# A minibinder for a Rickettsia tetratricopeptide repeat protein

The starting design is an 84-residue helical minibinder set against a tetratricopeptide repeat family protein from Rickettsia, possibly just one domain of it.

Target: MNNEEKFAYAAYLGRIGWYYRTWSDPKKAIEYDTKAKQVFDEVKGYDSIKCNVVFGSAISNIQLGNLEEAEKNIQMMEDMFNQNLVDQTDIATIYYAKAKLFNI

Starting binder: MNTEEEVRRLKSLIKELIKLIYRKEGIKELPENLDEKAEKLARAIVKNFLEGKNDPEARKKFEEIPEGVEGEIEALKKALKLVE

Here is the predicted structure of the unmutated complex.
Amino acid sequence: MNNEEKFAYAAYLGRIGWYYRTWSDPKKAIEYDTKAKQVFDEVKGYDSIKCNVVFGSAISNIQLGNLEEAEKNIQMMEDMFNQNLVDQTDIATIYYAKAKLFNI
Amino acid sequence: MNTEEEVRRLKSLIKELIKLIYRKEGIKELPENLDEKAEKLARAIVKNFLEGKNDPEARKKFEEIPEGVEGEIEALKKALKLVE
């Protein structure tokens, strides 16, 4: 698979993860997120979309009470921002995820 | 969810996955109706997830995570037959 094919596969899995998350199945959402992340580790670029998958995992882990895993996902998003891989749009999602975590 | 926006997003990804399927199957020419096939599949996927909220049979189609890219290719090939 070339980079664009890996991206399309991982992004597709990420969308399916969001469908399960939107319809209140965080366990299934995380399963798809996990597969997407594994492929995204080999993808160059598309960091905003990668960040969106990580954000989804943070939210679903908070819903499940997996707070250590949620913190790991939030740290990954912050690392991407600190490396200038994502922009101001994605920083809002970081603060939203942190707010959800602190209100538990 | 904006259904039409989501269909467009998925269609873009599915077009690339259909190209991958044809390449892995050794089929040299892409179908002339690639755009139409990708849209039909994208619409079917979105529809199945919307219906799957209240319909276990619709949800069941997408519950198992395929093993690797080969498993995902087989799942999409089956779905493509349903929209042909």
């Amino acid at each position: 698979m070339n980079n664009e094919e890996k991206f399309a596969y991982a992004a597709y899995l990420g969308r399916i993860g969001w469908y399960y998350r939107t319809w209140s199945d965080p366990k299934k959402a995380i399963e798809y997120d996990t597969k997407a992340k594994q492929v995204f580790d080999e993808v160059k670029g598309y960091d905003s979309i990668k960040c969106n998958v990580v954000f989804g995992s943070a939210i679903s882990n908070i819903q499940l009470g997996n707070l250590e895993e949620a913190e790991k996902n939030i740290q990954m998003m912050e690392d991407m921002f600190n490396q200038n891989l994502v922009d101001q749009t994605d920083i809002a999602t970081i603060y939203y995820a942190k707010a959800k975590l602190f209100n538990i | 969810m904006n259904t039409e926006e989501e269909v467009r997003r998925l269609k873009s990804l599915i077009k690339e996955l259909i190209k991958l399927i044809y390449r892995k199957e050794g089929i040299k020419e892409l179908p002339e109706n690639l755009d139409e096939k990708a849209e039909k599949l994208a619409r079917a996927i979105v529809k199945n997830f919307l219906e799957g909220k209240n319909d276990p049979e619709a949800r069941k189609k997408f519950e198992e995570i395929p093993e690797g890219v080969e498993g995902e290719i087989e799942a999409l090939k089956k779905a493509l037959k349903l929209v042909e």

The structures and binding effects here are model predictions, and experiments might show otherwise.

Binder helix 1 lays L10, L13 and L17 along a largely nonpolar target face that includes A8, Y9, A11, Y12 and Y19. Toward either end of that helix, binder E6 forms a salt bridge with target R15, and binder R23 with target E5. Helix 2 brings F49 to target Y19, while helix 3 reaches target Y9, Y20 and Y32.

Every swap is made in the binder, and each design is compared with the incumbent, the best design so far.

## The middle of helix 1

What happens when L13E and G68P are made together?

The design is predicted to bind far more weakly. Binder L13 lay against target F7, A11 and Y12, and the G68 backbone hydrogen-bonded to target Y9; the variant has no reliable placement. Burying a charge is costly, and proline can disrupt a helix, so either swap could be responsible.

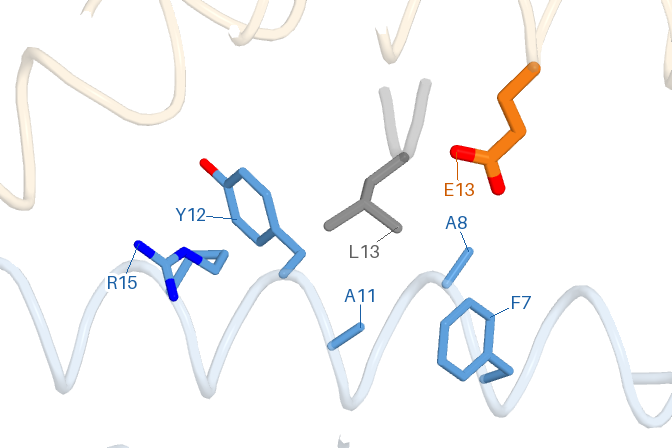
L13E is overlaid on the earlier pose near target F7, A11 and Y12, with the old side chain gray, the new one orange and target residues blue. These views use one predicted model apiece and draw its polar contacts as dashes; some don't hold up in repeat predictions, and the text doesn't count them.

How does L17F fare?

It brings a large predicted loss. Binder L17 nestles among target A8, Y9 and Y12, but with phenylalanine the complex cannot be placed with confidence. Both side chains are hydrophobic, so the likely trouble is the size and rigidity of the ring.

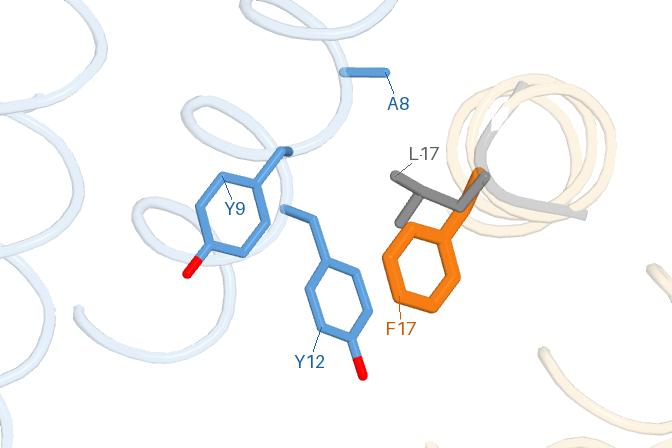
L17F is overlaid on the earlier pose beside target A8, Y9 and Y12.

What does L13G do on its own?

Predicted binding is much weaker, and no dependable pose emerges. Glycine removes the side chain that covered target F7, A11 and Y12, and it also favors helices poorly. Either effect would argue for keeping leucine.

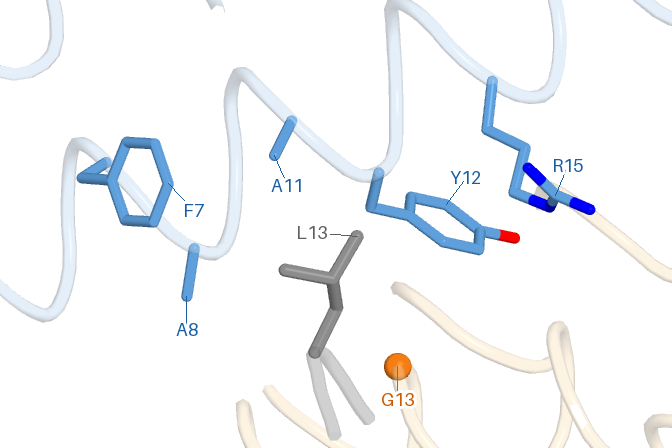
L13G is shown with target F7, A8, A11, Y12 and R15.

## Around target Y9, R15 and W23

What follows from V69W in helix 3?

This design is predicted to bind more tightly and becomes the incumbent. Valine touched target M1 and Y9, whereas tryptophan makes a backbone hydrogen bond to Y9. Binder E72 picks up target L13, and binder I65 leaves target Y32. Any benefit may come from a shift in how the helix sits, since the ring itself shows no packing contact.

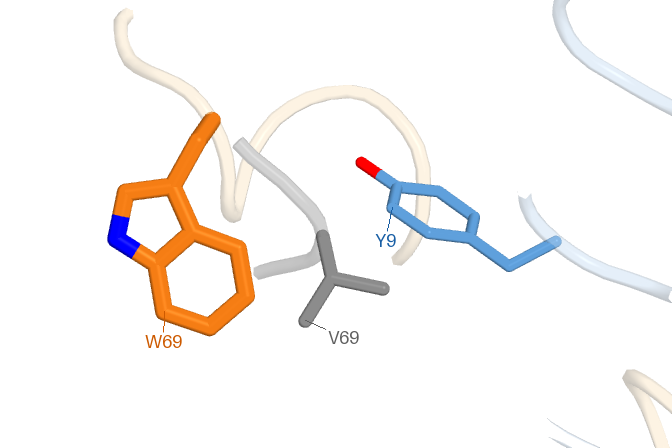
V69W is shown beside target Y9, with the old binder overlaid on the new pose.

How does the charge reversal R9E turn out?

The result is a large predicted loss. Binder R9 rested against target R15 despite their like charges, so glutamate might seem a natural partner, yet the variant finds no trustworthy pose. Arginine's long hydrocarbon stem may supply packing that glutamate cannot.

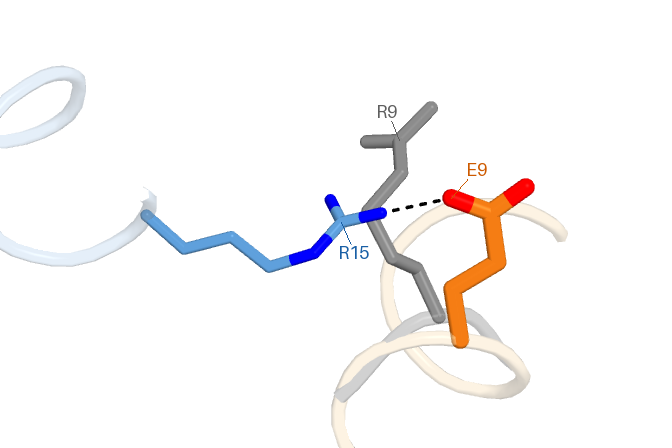
R9E is shown next to target R15.

What is the effect of F49I?

The design is predicted to bind more weakly. In the incumbent, binder F49 spans target Y19, T22 and W23. Isoleucine keeps Y19, T22 and a backbone hydrogen bond to W23, but no longer lies against W23. Binder F62 also loses target Y20, and binder E72 loses target L13. A broad ring seems to suit this aromatic patch better.

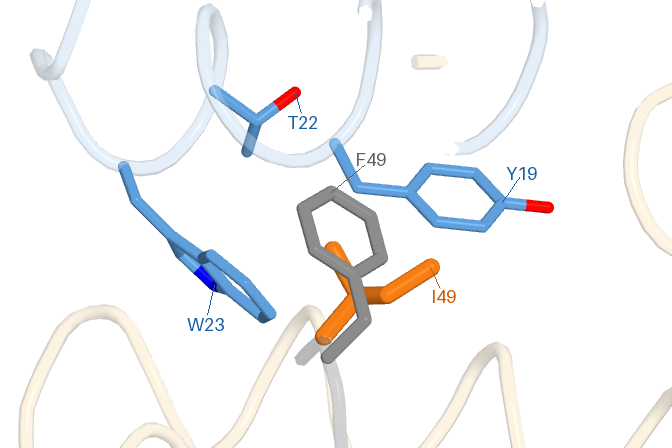
F49I is shown against target Y19, T22 and W23.

## Along helix 1 and its neighbors

What comes of combining L10I, G52I and E72V?

Together they give a steep predicted loss, leaving the pose uncertain. Binder L10 met target Y12, R15 and Y19, G52 grazed target W23, and E72 touched target Y9 and L13 while pairing with K35. The swaps alter a hydrophobic shape, add bulk and remove a salt bridge, and their effects cannot be separated.

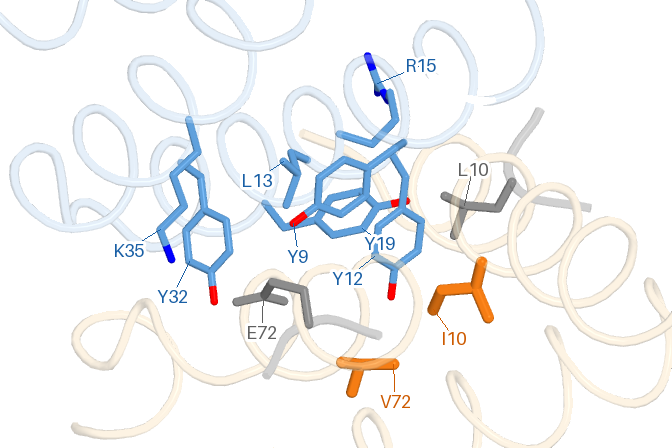
E72V and L10I are overlaid on the earlier pose near target Y9, Y12, L13, R15, Y19 and K35.

And if L10A accompanies F49I?

This design is predicted to bind far more weakly, and it has no reliable placement. Both swaps shrink side chains that rested on target Y19. F49I alone cost less, which suggests that trimming binder L10 to alanine adds to the damage.

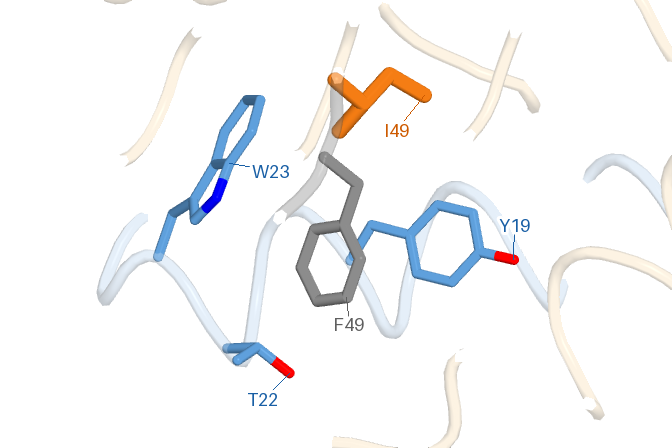
F49I is overlaid on the earlier pose beside target Y19, T22 and W23.

How do R9M, L20Y and V46L fare as a set?

They produce a predicted gain, and the new incumbent carries all three. Binder M9 still lies along target R15, now without the like charge. Binder Y20 covers target M1 and E5, as leucine did, and L46 only brushes target Y19, as valine did.

Binder L13 gains target A8, while contacts lapse between binder L10 and target Y12, binder W69 and target Y9, and binder E72 and target L13. Relief of repulsion is a plausible explanation, but no single swap can take the credit.

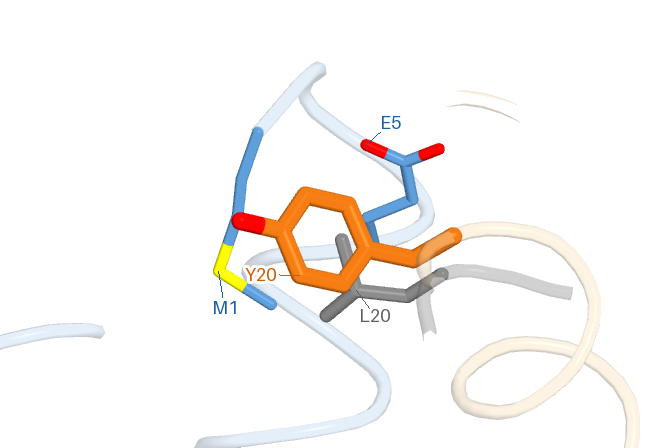
L20Y is shown beside target M1 and E5.

What does L10F do to this incumbent?

A large predicted loss follows. Leucine touched target R15 and Y19, and phenylalanine adds Y12 and I16. Binder G68 and W69 also gain backbone hydrogen bonds to target Y9, and W69 reaches target M1. These added contacts do not explain the loss, though the ring may fit with some strain.

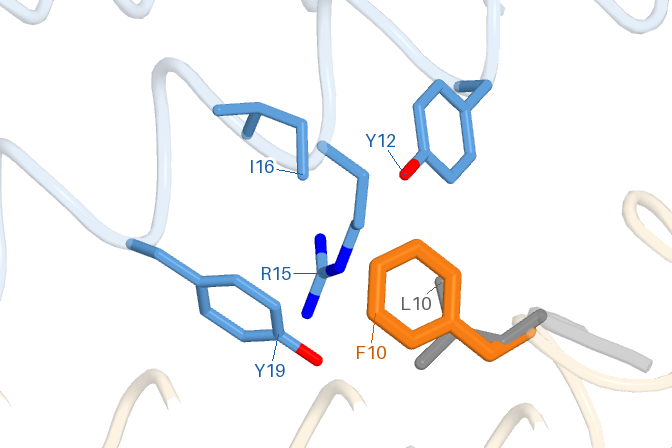
L10F is shown among target Y12, R15, I16 and Y19.

What about Y20I, R23H and F62H together?

Predicted binding falls sharply, with no settled pose. Binder Y20 covered target M1 and E5, R23 paired with E5, and F62 sat among target I16, Y19, Y20 and W23. Histidine is usually uncharged and is more polar than phenylalanine, so the salt bridge and the aromatic cluster could both suffer. The blame cannot be assigned to one swap.

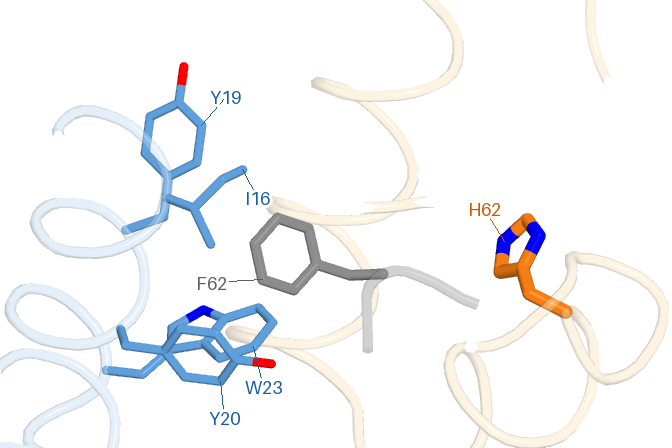
F62H is overlaid on the earlier pose among target I16, Y19, Y20 and W23.

Where do Y20L, L46V and K77I lead?

They lead to a large predicted loss, which the contacts leave unexplained. Binder position 20 still meets target M1 and E5, position 46 still skims target Y19, and position 77 has no lasting contact either way. Two swaps restore starting residues, hinting that binder Y20 or L46 is useful, but K77I in helix 4 clouds that inference.

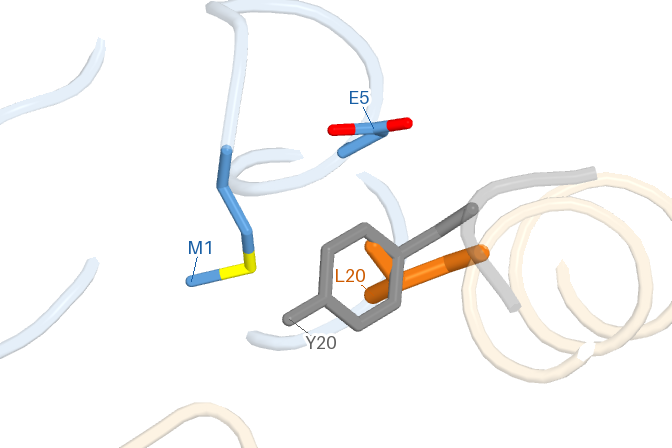
Y20L is shown beside target M1 and E5.

## Around target Y12 and I16

What results from I21S with P66I?

The pair is predicted to bind more tightly, and both swaps enter the incumbent. Binder position 21 makes no sustained target contact before or after. P66 only grazed target Y32, whereas I66 rests against target I16. Binder I14 also gains target Y12, and E63 gains a hydrogen bond to target Y20. Replacing proline may let helix 3 settle and add hydrophobic contact, although I21S could contribute indirectly.

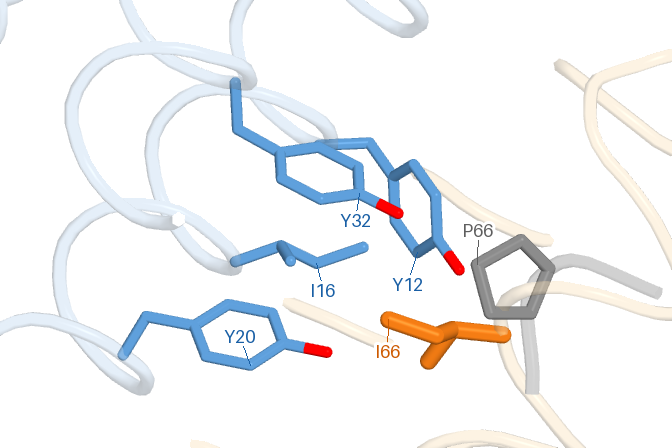
P66I is shown with target Y12, I16, Y20 and Y32.

How does a design with L13Q, L17F and E70R compare?

It is predicted to bind much more weakly. Binder Q13 keeps target A11 and Y12 and hydrogen-bonds to R15, but loses A8. Binder F17 keeps target Y9 and loses Y12. E70R turns a salt bridge with target K35 into a meeting of like charges, and binder E16 now sits near the similarly charged target E5. Poorer packing and repulsion probably outweigh the new hydrogen bonds, which include one from binder W69 to target Y12.

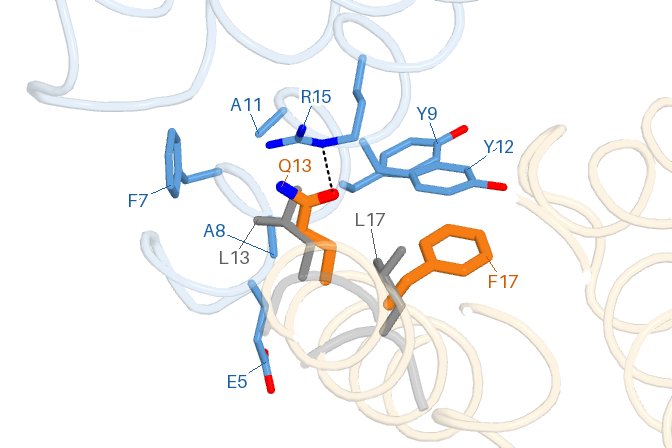
L13Q and L17F are shown with target A8, Y9, A11, Y12 and R15.

## The edges of the site and helix 3

What do R23K and F49Y do together?

Predicted binding is about unchanged, and the incumbent stays. Binder K23 preserves the salt bridge with target E5. Binder Y49 still spans target Y19, T22 and W23, though the backbone hydrogen bond to W23 goes. Keeping the positive charge and the aromatic ring appears to be enough.

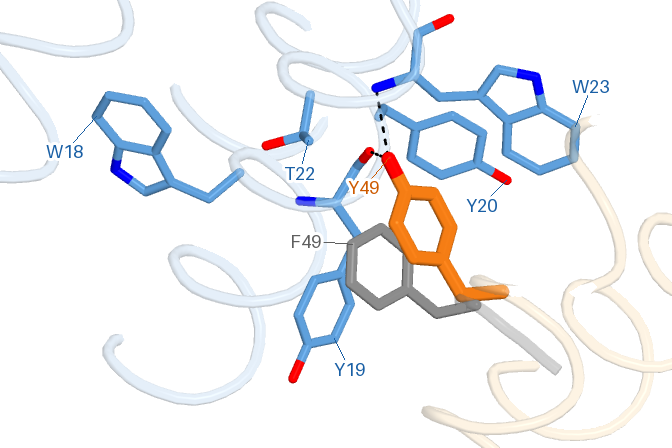
F49Y is shown against target Y19, T22 and W23.

What happens with R23L and R59Y?

The predicted loss is large. Binder L23 scarcely reaches target E5, where arginine formed a salt bridge. Binder Y59 keeps target W23 and adds Y20, but gives up the salt bridge that R59 made with target D25. The added packing apparently cannot replace those charge pairs, though their separate worth is unknown.

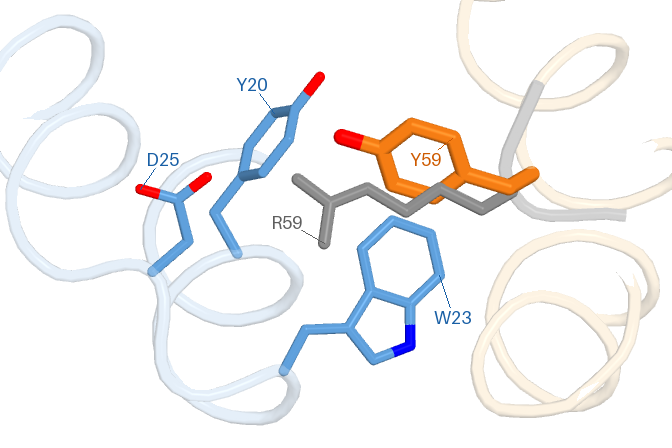
R59Y is shown near target Y20, W23 and D25.

How do E6H and F49Q fare?

This design is predicted to bind far more weakly, and its position on the target is uncertain. Binder E6 paired with target R15 and both touched and hydrogen-bonded to Y19, while F49 covered target Y19, T22 and W23. Losing the negative charge, the ring or both could account for the outcome.

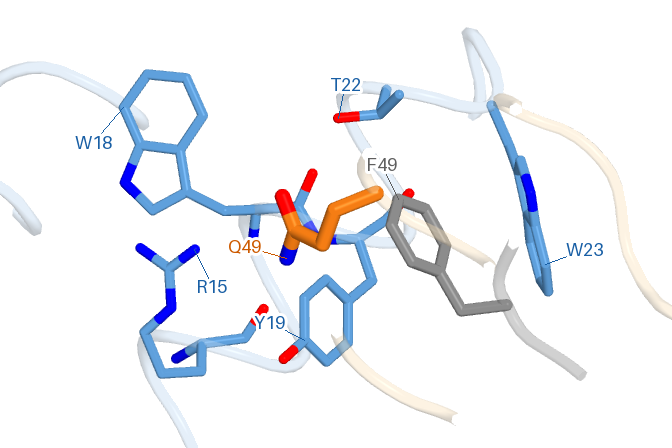
F49Q is overlaid on the earlier pose near target R15, Y19, T22 and W23.

What does W69V do in this setting?

It yields a predicted gain and becomes the incumbent. Valine touches target Y12, as tryptophan did, and binder I66 gains a backbone hydrogen bond to Y12. The opposite swap was favored earlier, so the preference at binder position 69 probably depends on its surroundings, which now include I66.

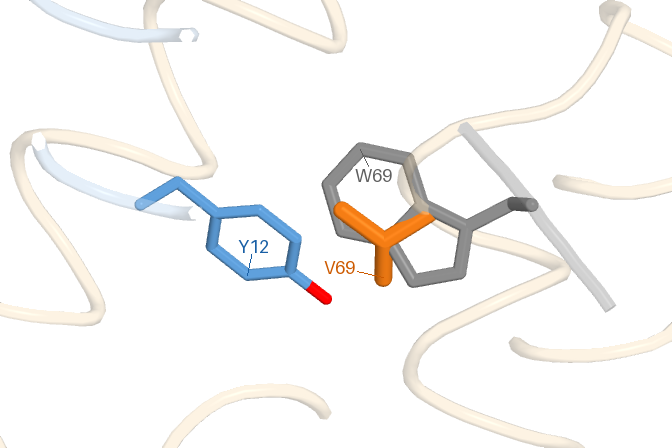
W69V is shown beside target Y12.

## What the predictions favor

That design is the best overall. It carries R9M, L20Y, I21S, V46L and P66I, has a confidently modelled interface, and is predicted to bind far more tightly than the start.

Final binder: MNTEEEVRMLKSLIKELIKYSYRKEGIKELPENLDEKAEKLARAILKNFLEGKNDPEARKKFEEIIEGVEGEIEALKKALKLVE

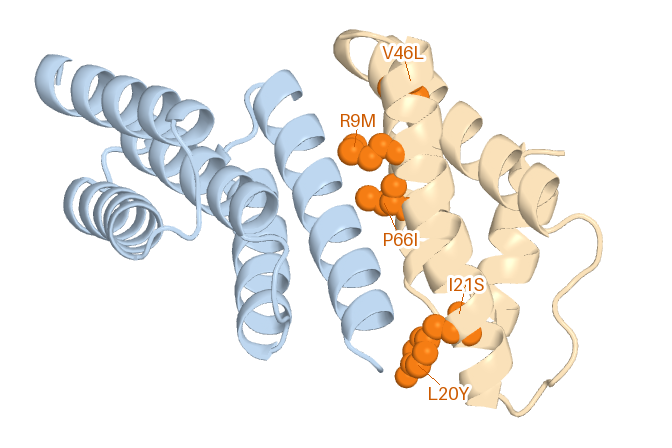
The final complex shows the target in pale blue and the binder in pale orange, with side chains that differ from the start as orange spheres.

At the center, the predictions favor leucines at binder positions 10, 13 and 17, running from target Y19 past Y12 to A8 and Y9. The aromatic patch around target Y19 and W23 suits phenylalanine or tyrosine at binder 49, with F62 alongside. Binder I66 and V69 add nonpolar contact with target I16 and Y12, though the best size at 69 depends on context.

At the edges, the favored designs pair binder E6 with target R15, R23 or K23 with target E5, R59 with target D25, and E70 with target K35. They also place uncharged M9 against target R15 and binder Y20 over target M1 and E5. These preferences rest on combined swaps and are individually less certain.

The predictions argue against phenylalanine at binder 10 or 17, glycine or polar residues at 13, glutamate at 9, a nonaromatic residue at 49, and combinations that give up the edge salt bridges.